# Side-chain changes in an antibody Fv against FliT

The target was the flagellar protein FliT from Burkholderiaceae. The site comprised helical surface and a short loop, mixing acidic and hydrophobic side chains.

Target sequence: MSHESLSRAYELTQAMNAAATEGDWLYAAELADKRSPLLMSLTADQTPDALATIRAILDIDAEIERIAQRGRDALMSDMHASMRRVEAVSFYQATGQL

Starting Fv: VH: QVQLQESGPGLVKPSETLSLTCTVSGFSVSSHHLHWVRQAPGKGLEWLGVIMTFGSTDYNTPFTSRLTISVDTSKNQFSLKLSSVTAADTAVYYCARLKSSETDHWGQGTLVTVSS VL: EIVLTQSPDFQSVTPKEKVTITCRASQSVNNNLHWYQQKPDQSPKLLIKHASELESGIPSRFSGSGSGTDFTLTINSLEAEDAATYYCQQRLSRPYTFGQGTKLEIK

All structures and binding changes here were computed predictions, not measurements. Numbering is sequential along each chain, and each round began from the parent sequence, the best design so far.

Initially, heavy-chain H33, K99, S100 and S101 gathered around FliT T21 through D24, while heavy-chain F54 lay against FliT R70. Light-chain N30 met FliT E11 and Q14, and light-chain H50 and R94 met FliT Y27 and T21, respectively.

## Round 1: heavy-chain S100K / light-chain L92T

With heavy-chain S100K and light-chain L92T present, predicted binding appeared diminished. S100 in CDR-H3 had hydrogen-bonded to FliT E22, while L92 in CDR-L3 had only grazed FliT Q14 and A18. The variant could not be placed reliably, and the two effects could not be separated.

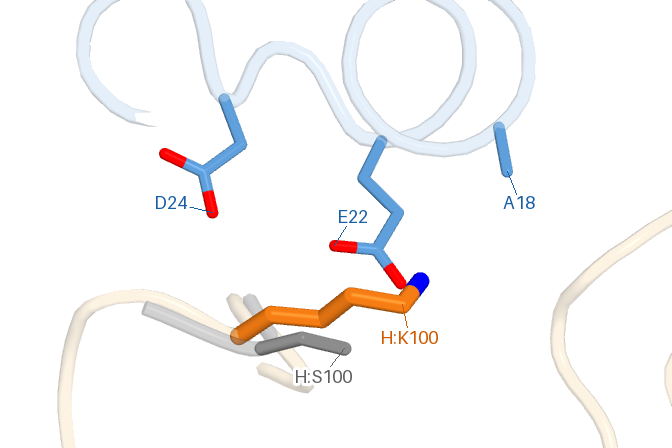
Heavy-chain S100K overlaid on the parent pose, with the old side chain gray, the new one orange, and FliT A18, E22 and D24 blue. Here and below, any dashes link polar atoms that lie close in one sampled model; the discussion ignores those that don't recur across predictions.

## Round 2: heavy-chain S56R / light-chain Y96V

Heavy-chain S56R with light-chain Y96V compromised predicted affinity. S56 in CDR-H2 had made no consistent contact, and Y96 in CDR-L3 had merely brushed FliT E22. No dependable pose emerged, and those sparse contacts did not explain the loss.

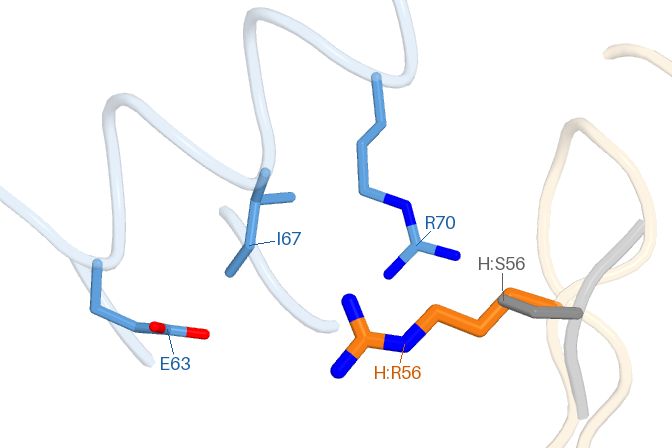
Heavy-chain S56R overlaid on the parent pose, with FliT E63, I67 and R70.

## Round 3: heavy-chain S100K

Heavy-chain S100K alone was predicted to bind less favorably than the parent sequence. Serine had bonded to FliT E22 through both backbone and side chain; lysine left the pose uncertain. Despite the acidic surroundings, compact hydrogen-bond geometry probably mattered more than complementary charge.

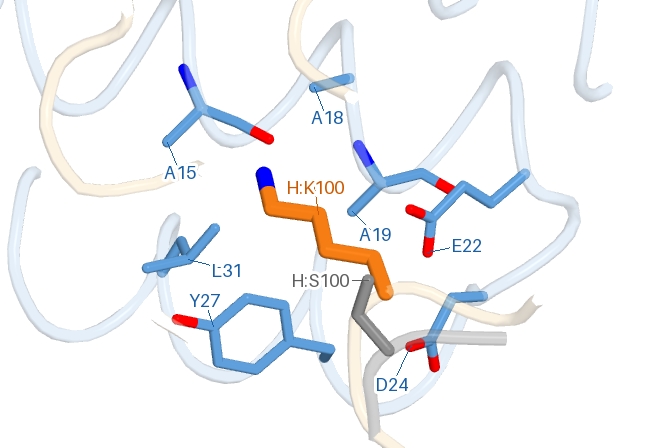
Heavy-chain S100K overlaid on the parent pose, with FliT E22, D24 and Y27.

## Round 4: heavy-chain S101W

Computed affinity for heavy-chain S101W declined from that of the parent sequence. This CDR-H3 serine had hydrogen-bonded to FliT D24 through backbone and hydroxyl and rested against FliT Y27. Tryptophan gave no trustworthy pose, perhaps because its bulk prevented that close approach.

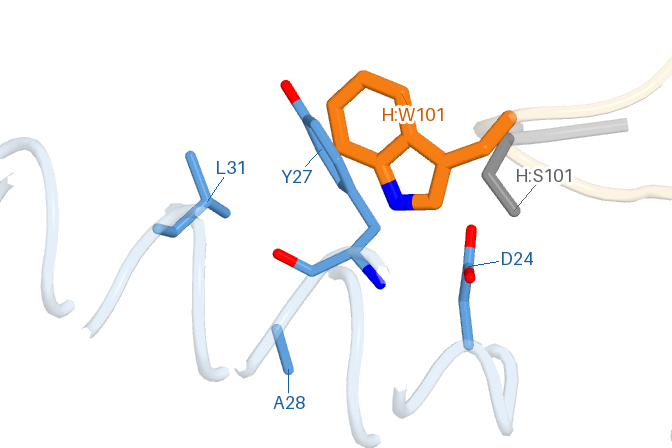
Heavy-chain S101W overlaid on the parent pose, with FliT D24, Y27 and L31.

## Round 5: heavy-chain S101N

In the presence of heavy-chain S101N, modelled binding appeared weaker. The serine's bonds to FliT D24 gave way to an ill-defined interface. Since even a modest polar side chain fell short, the hydroxyl's exact reach may have mattered.

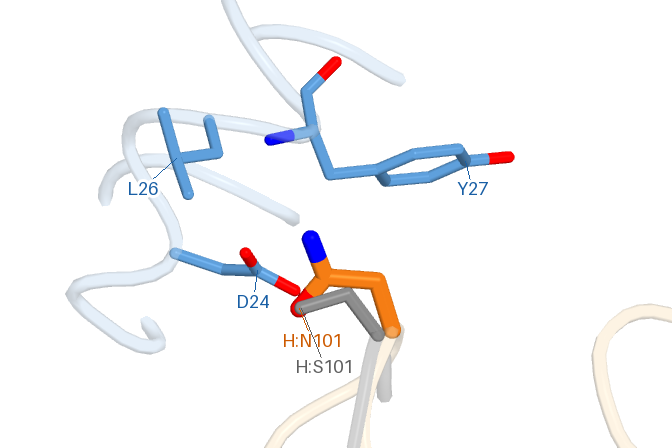
Heavy-chain S101N overlaid on the parent pose, with FliT D24, L26 and Y27.

## Round 6: heavy-chain K99S / light-chain N30V

Heavy-chain K99S with light-chain N30V lowered predicted affinity. K99 in CDR-H3 had lain against FliT D24, and N30 in CDR-L1 had hydrogen-bonded to FliT Q14 and the E11 backbone. The new contacts were uncertain, and neither change could be blamed individually.

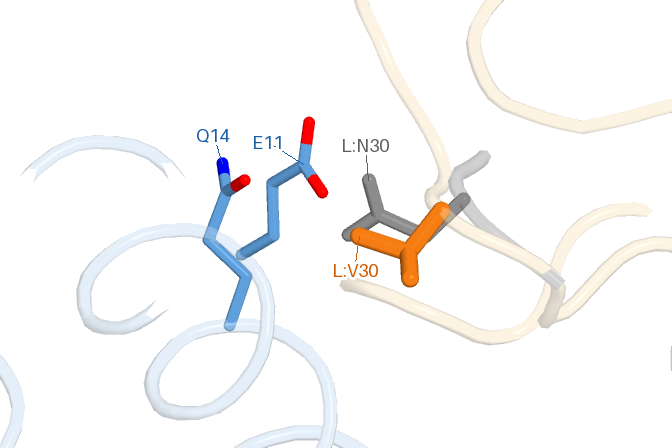
Light-chain N30V with FliT E11 and Q14.

## Round 7: heavy-chain F54D

The heavy-chain F54D variant was predicted to bind more favorably than the parent sequence, and the change was carried forward. The CDR-H2 phenylalanine had leaned on FliT R70, whereas aspartate held no persistent contact. Meanwhile, heavy-chain H33 traded a hydrogen bond to the backbone of FliT G23 for one to that of E22. Attraction between aspartate and arginine was plausible, but these contacts did not establish it.

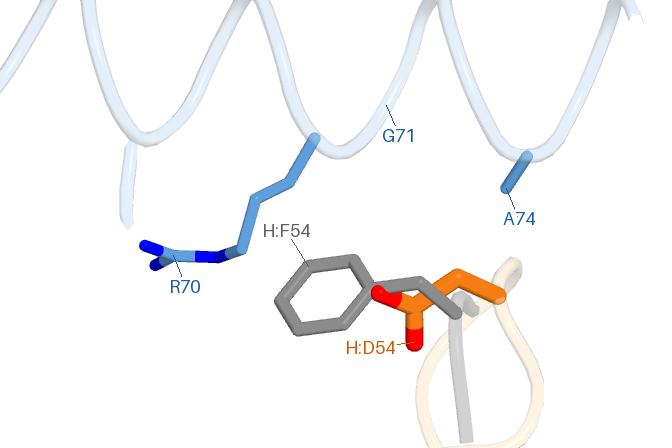
Heavy-chain F54D with FliT R70, G71 and A74.

## Round 8: heavy-chain S100R

Predicted affinity for heavy-chain S100R fell far below that of the new parent sequence. Where serine had bonded to FliT E22, arginine yielded no credible arrangement. Like lysine, it was probably too long for this position.

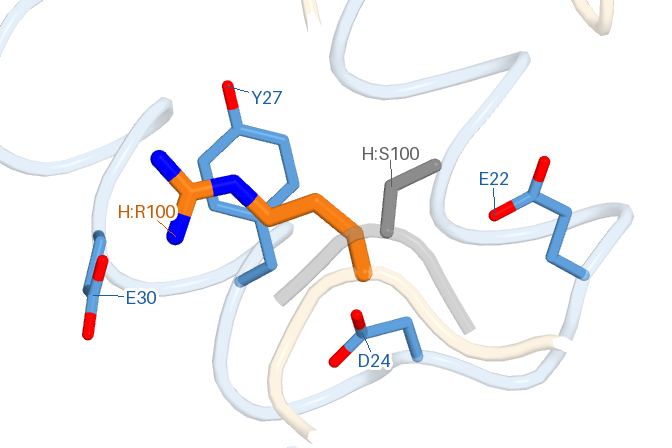
Heavy-chain S100R with FliT E22, D24, Y27 and E30.

## Round 9: heavy-chain K99S

With heavy-chain K99S alone, computed binding appeared greatly diminished. Lysine had packed against FliT D24, and without it the pose became unreliable. Serine presumably lacked the reach and positive charge that suited this acidic loop.

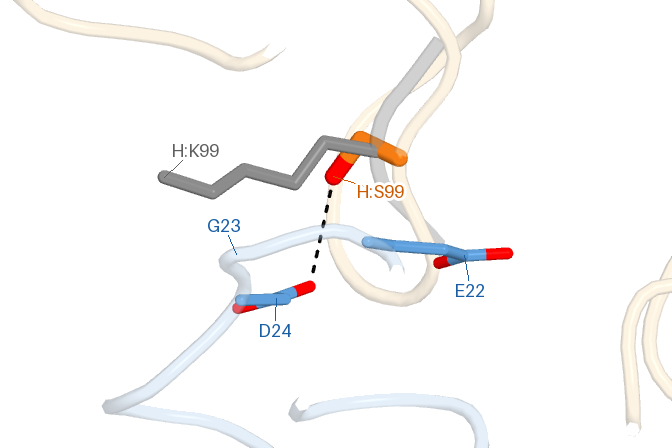
Heavy-chain K99S with FliT E22, G23 and D24.

## Round 10: heavy-chain H33Y/K99S

The heavy-chain H33Y/K99S pair compromised predicted affinity. H33 in CDR-H1 had packed against FliT E22 and bonded to its backbone, while K99 had met FliT D24. The setback was milder than with K99S alone, but the complex was too uncertain to show why.

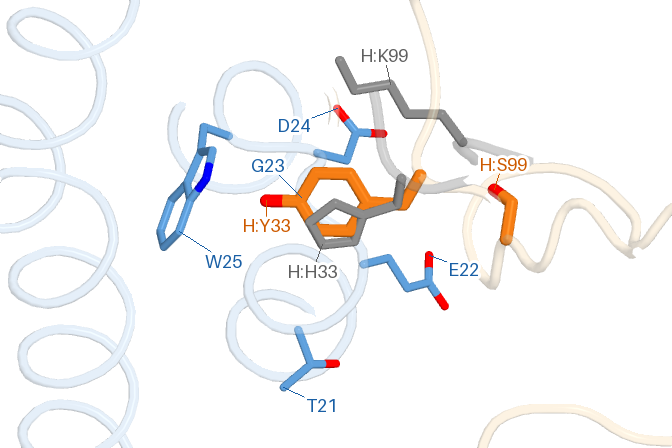
Heavy-chain H33Y/K99S with FliT T21 through W25.

## Round 11: light-chain N30V

Light-chain N30V was predicted to bind more favorably than the parent sequence and was retained. Valine replaced a hydrogen bond to FliT Q14 with packing against E11 and Q14, although heavy-chain H33 lost its bond to the FliT E22 backbone. A compact hydrophobe probably suited the aliphatic stems of E11 and Q14. In hindsight, heavy-chain K99S was the likely liability in round 6.

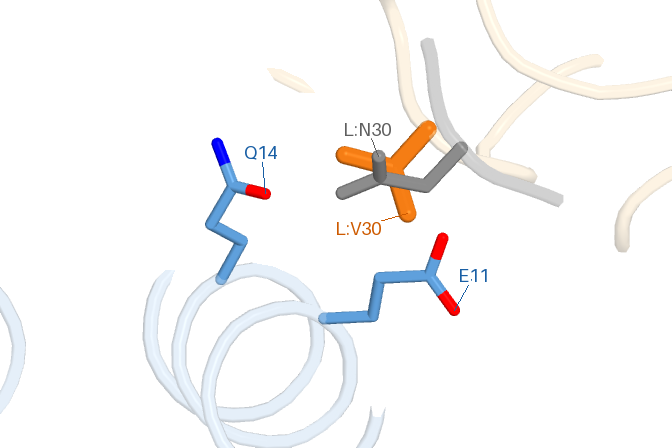
Light-chain N30V with FliT E11 and Q14.

## Round 12: heavy-chain H33Y/K99G

Computed affinity for heavy-chain H33Y/K99G dropped steeply. Tyrosine kept histidine's packing against FliT E22 and G23, but glycine scarcely reached FliT D24. Heavy-chain S100 lost its backbone bond to FliT E22 and light-chain V30 its packing against FliT E11, although heavy-chain D54 gained contact with FliT R70. Glycine may have loosened CDR-H3, but its effect was not isolated.

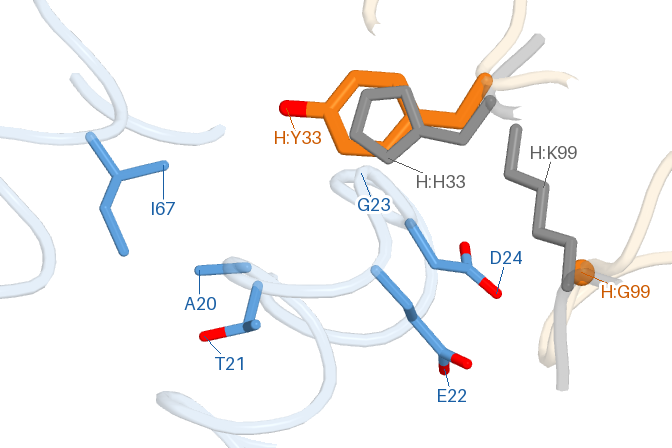
Heavy-chain H33Y/K99G with FliT E22, G23 and D24.

## Round 13: light-chain Y96R

In the presence of light-chain Y96R, predicted binding appeared diminished. Tyrosine had only skimmed FliT T21 and E22, whereas arginine formed a salt bridge with E22. Heavy-chain H33 regained its bond to the FliT E22 backbone but lost packing against G23, and heavy-chain S100 lost its backbone bond to E22. The rearrangement apparently cost more than the ion pair returned.

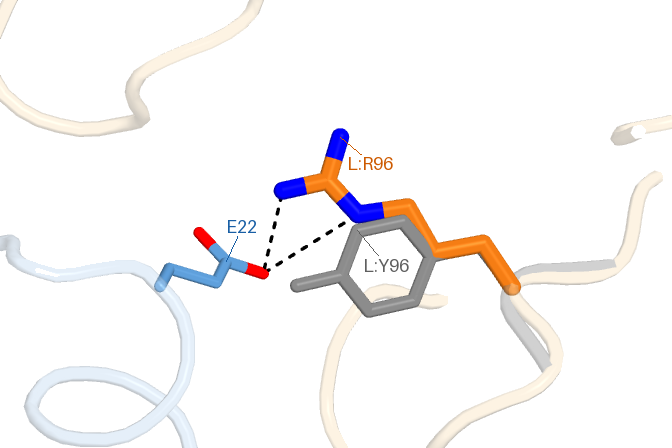
Light-chain Y96R with FliT E22, the old binder overlaid on the new pose.

## Round 14: light-chain R91G

The light-chain R91G change severely compromised predicted affinity. This CDR-L3 arginine had formed a salt bridge with FliT E22, and the glycine variant found no convincing pose. Lost charge, lost bulk and added flexibility could each have contributed.

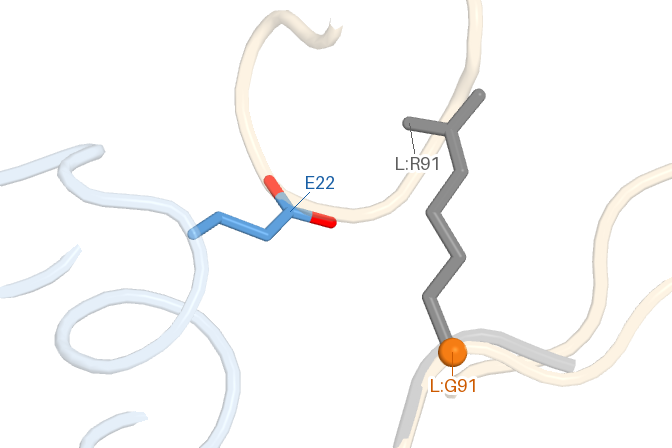
Light-chain R91G overlaid on the parent pose, with FliT E22.

## Round 15: light-chain V30Q

The light-chain V30Q variant was predicted to bind less favorably than the parent sequence. Glutamine still lay against FliT E11 but exchanged valine's packing at Q14 for a hydrogen bond, and heavy-chain H33 again bonded to the FliT E22 backbone. As with asparagine, the polar bond may not have repaid the cost of stripping water from the amide.

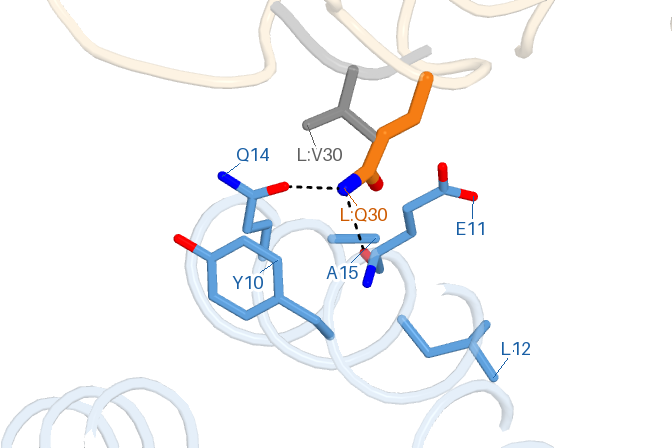
Light-chain V30Q with FliT E11, Q14 and A15.

## Round 16: heavy-chain S101Y

Expected affinity for heavy-chain S101Y declined sharply. Serine's bonds to FliT D24 gave way to a poorly determined complex. Together with tryptophan and asparagine, tyrosine suggested that this position had little tolerance for anything larger than serine.

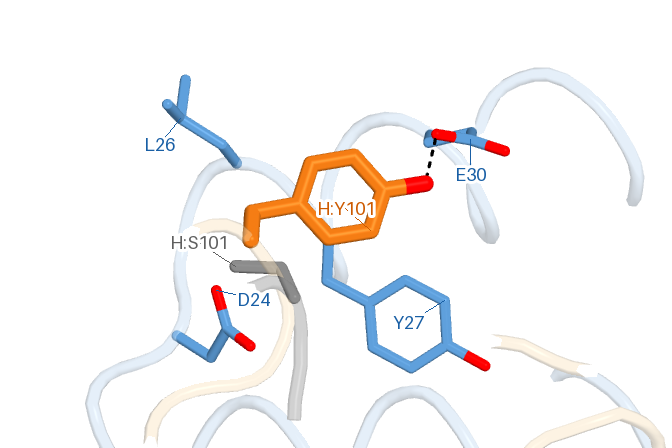
Heavy-chain S101Y with FliT D24, L26, Y27 and E30.

## Round 17: light-chain N31F

With light-chain N31F, predicted binding appeared enhanced, and the change joined the parent sequence. The CDR-L1 asparagine had lacked a stable partner, whereas phenylalanine settled against FliT L12 and A15. Covering this nonpolar patch of helix was the likely benefit.

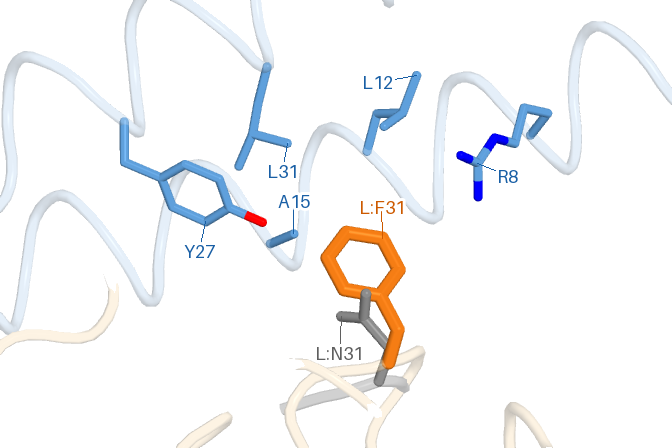
Light-chain N31F with FliT L12, A15, Y27 and L31.

## Round 18: light-chain N32L/R91K

The light-chain N32L/R91K pair boosted predicted affinity and was kept. In CDR-L1, N32 had grazed FliT A15 and A18, and leucine now packed against A15. R91 had by then only brushed FliT A18 and E22, while lysine rested against E22.

FliT E22 also gained a salt bridge with light-chain R94 and a hydrogen bond with light-chain Y96. Heavy-chain S100 switched its bonding from FliT E22 to D24, and heavy-chain S56 lost a bond to FliT R70. Neither change could be credited alone.

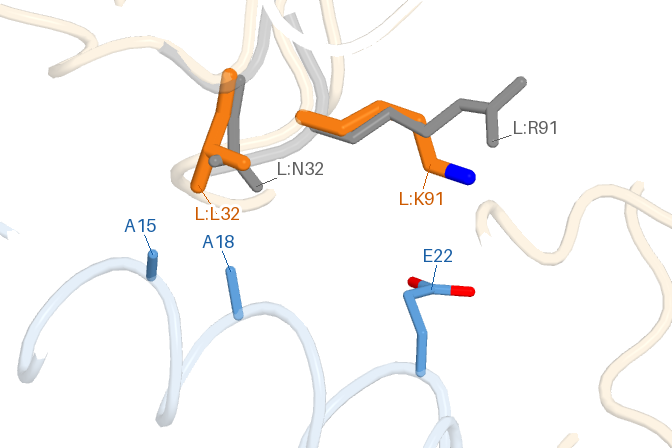
Light-chain N32L/R91K with FliT A15, A18 and E22.

## Heavy-chain F54D with light-chain N30V/N31F/N32L/R91K

The best design combined these changes and was predicted to bind far better than the start, with a confidently modelled interface.

Final Fv: VH: QVQLQESGPGLVKPSETLSLTCTVSGFSVSSHHLHWVRQAPGKGLEWLGVIMTDGSTDYNTPFTSRLTISVDTSKNQFSLKLSSVTAADTAVYYCARLKSSETDHWGQGTLVTVSS VL: EIVLTQSPDFQSVTPKEKVTITCRASQSVVFLLHWYQQKPDQSPKLLIKHASELESGIPSRFSGSGSGTDFTLTINSLEAEDAATYYCQQKLSRPYTFGQGTKLEIK

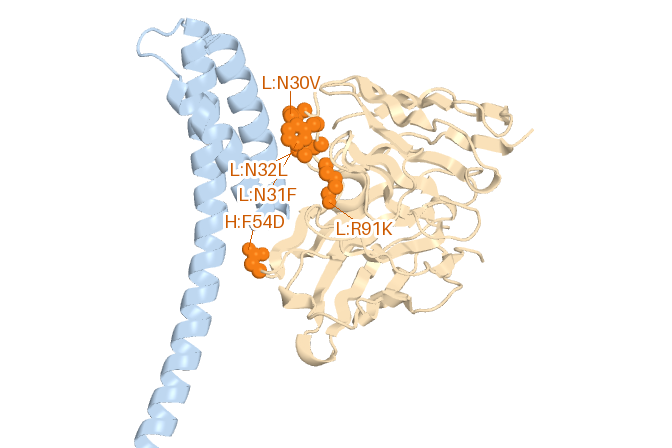
The final complex, with FliT pale blue, the Fv pale orange and side chains differing from the start as orange spheres.

## What FliT wanted from a binder

The predictions favored a closely fitted polar network around FliT E22 and D24. Heavy-chain K99, S100 and S101 held D24, with a long basic side chain preferred at 99 and small hydroxyls at 100 and 101. Heavy-chain H33 and H35 and light-chain K91, R94 and Y96 surrounded E22. Heavy-chain H33 and light-chain R94 also bonded to the FliT T21 backbone, and light-chain H50 engaged FliT Y27.

Along FliT E11 to A15, the predictions favored hydrophobic light-chain residues: valine at 30, phenylalanine at 31 and, tested only alongside K91, leucine at 32. At heavy-chain 54 they preferred aspartate, which formed a salt bridge with FliT R70 in the final model.

They disfavored enlarging either CDR-H3 serine, cutting heavy-chain K99 or light-chain residue 91 down to a tiny residue, and placing an amide at light-chain 30. Adding positive charge at heavy-chain 100 or light-chain 96 also lowered predicted affinity, suggesting that this acidic site rewarded basic side chains only where they fitted the surrounding hydrogen bonds.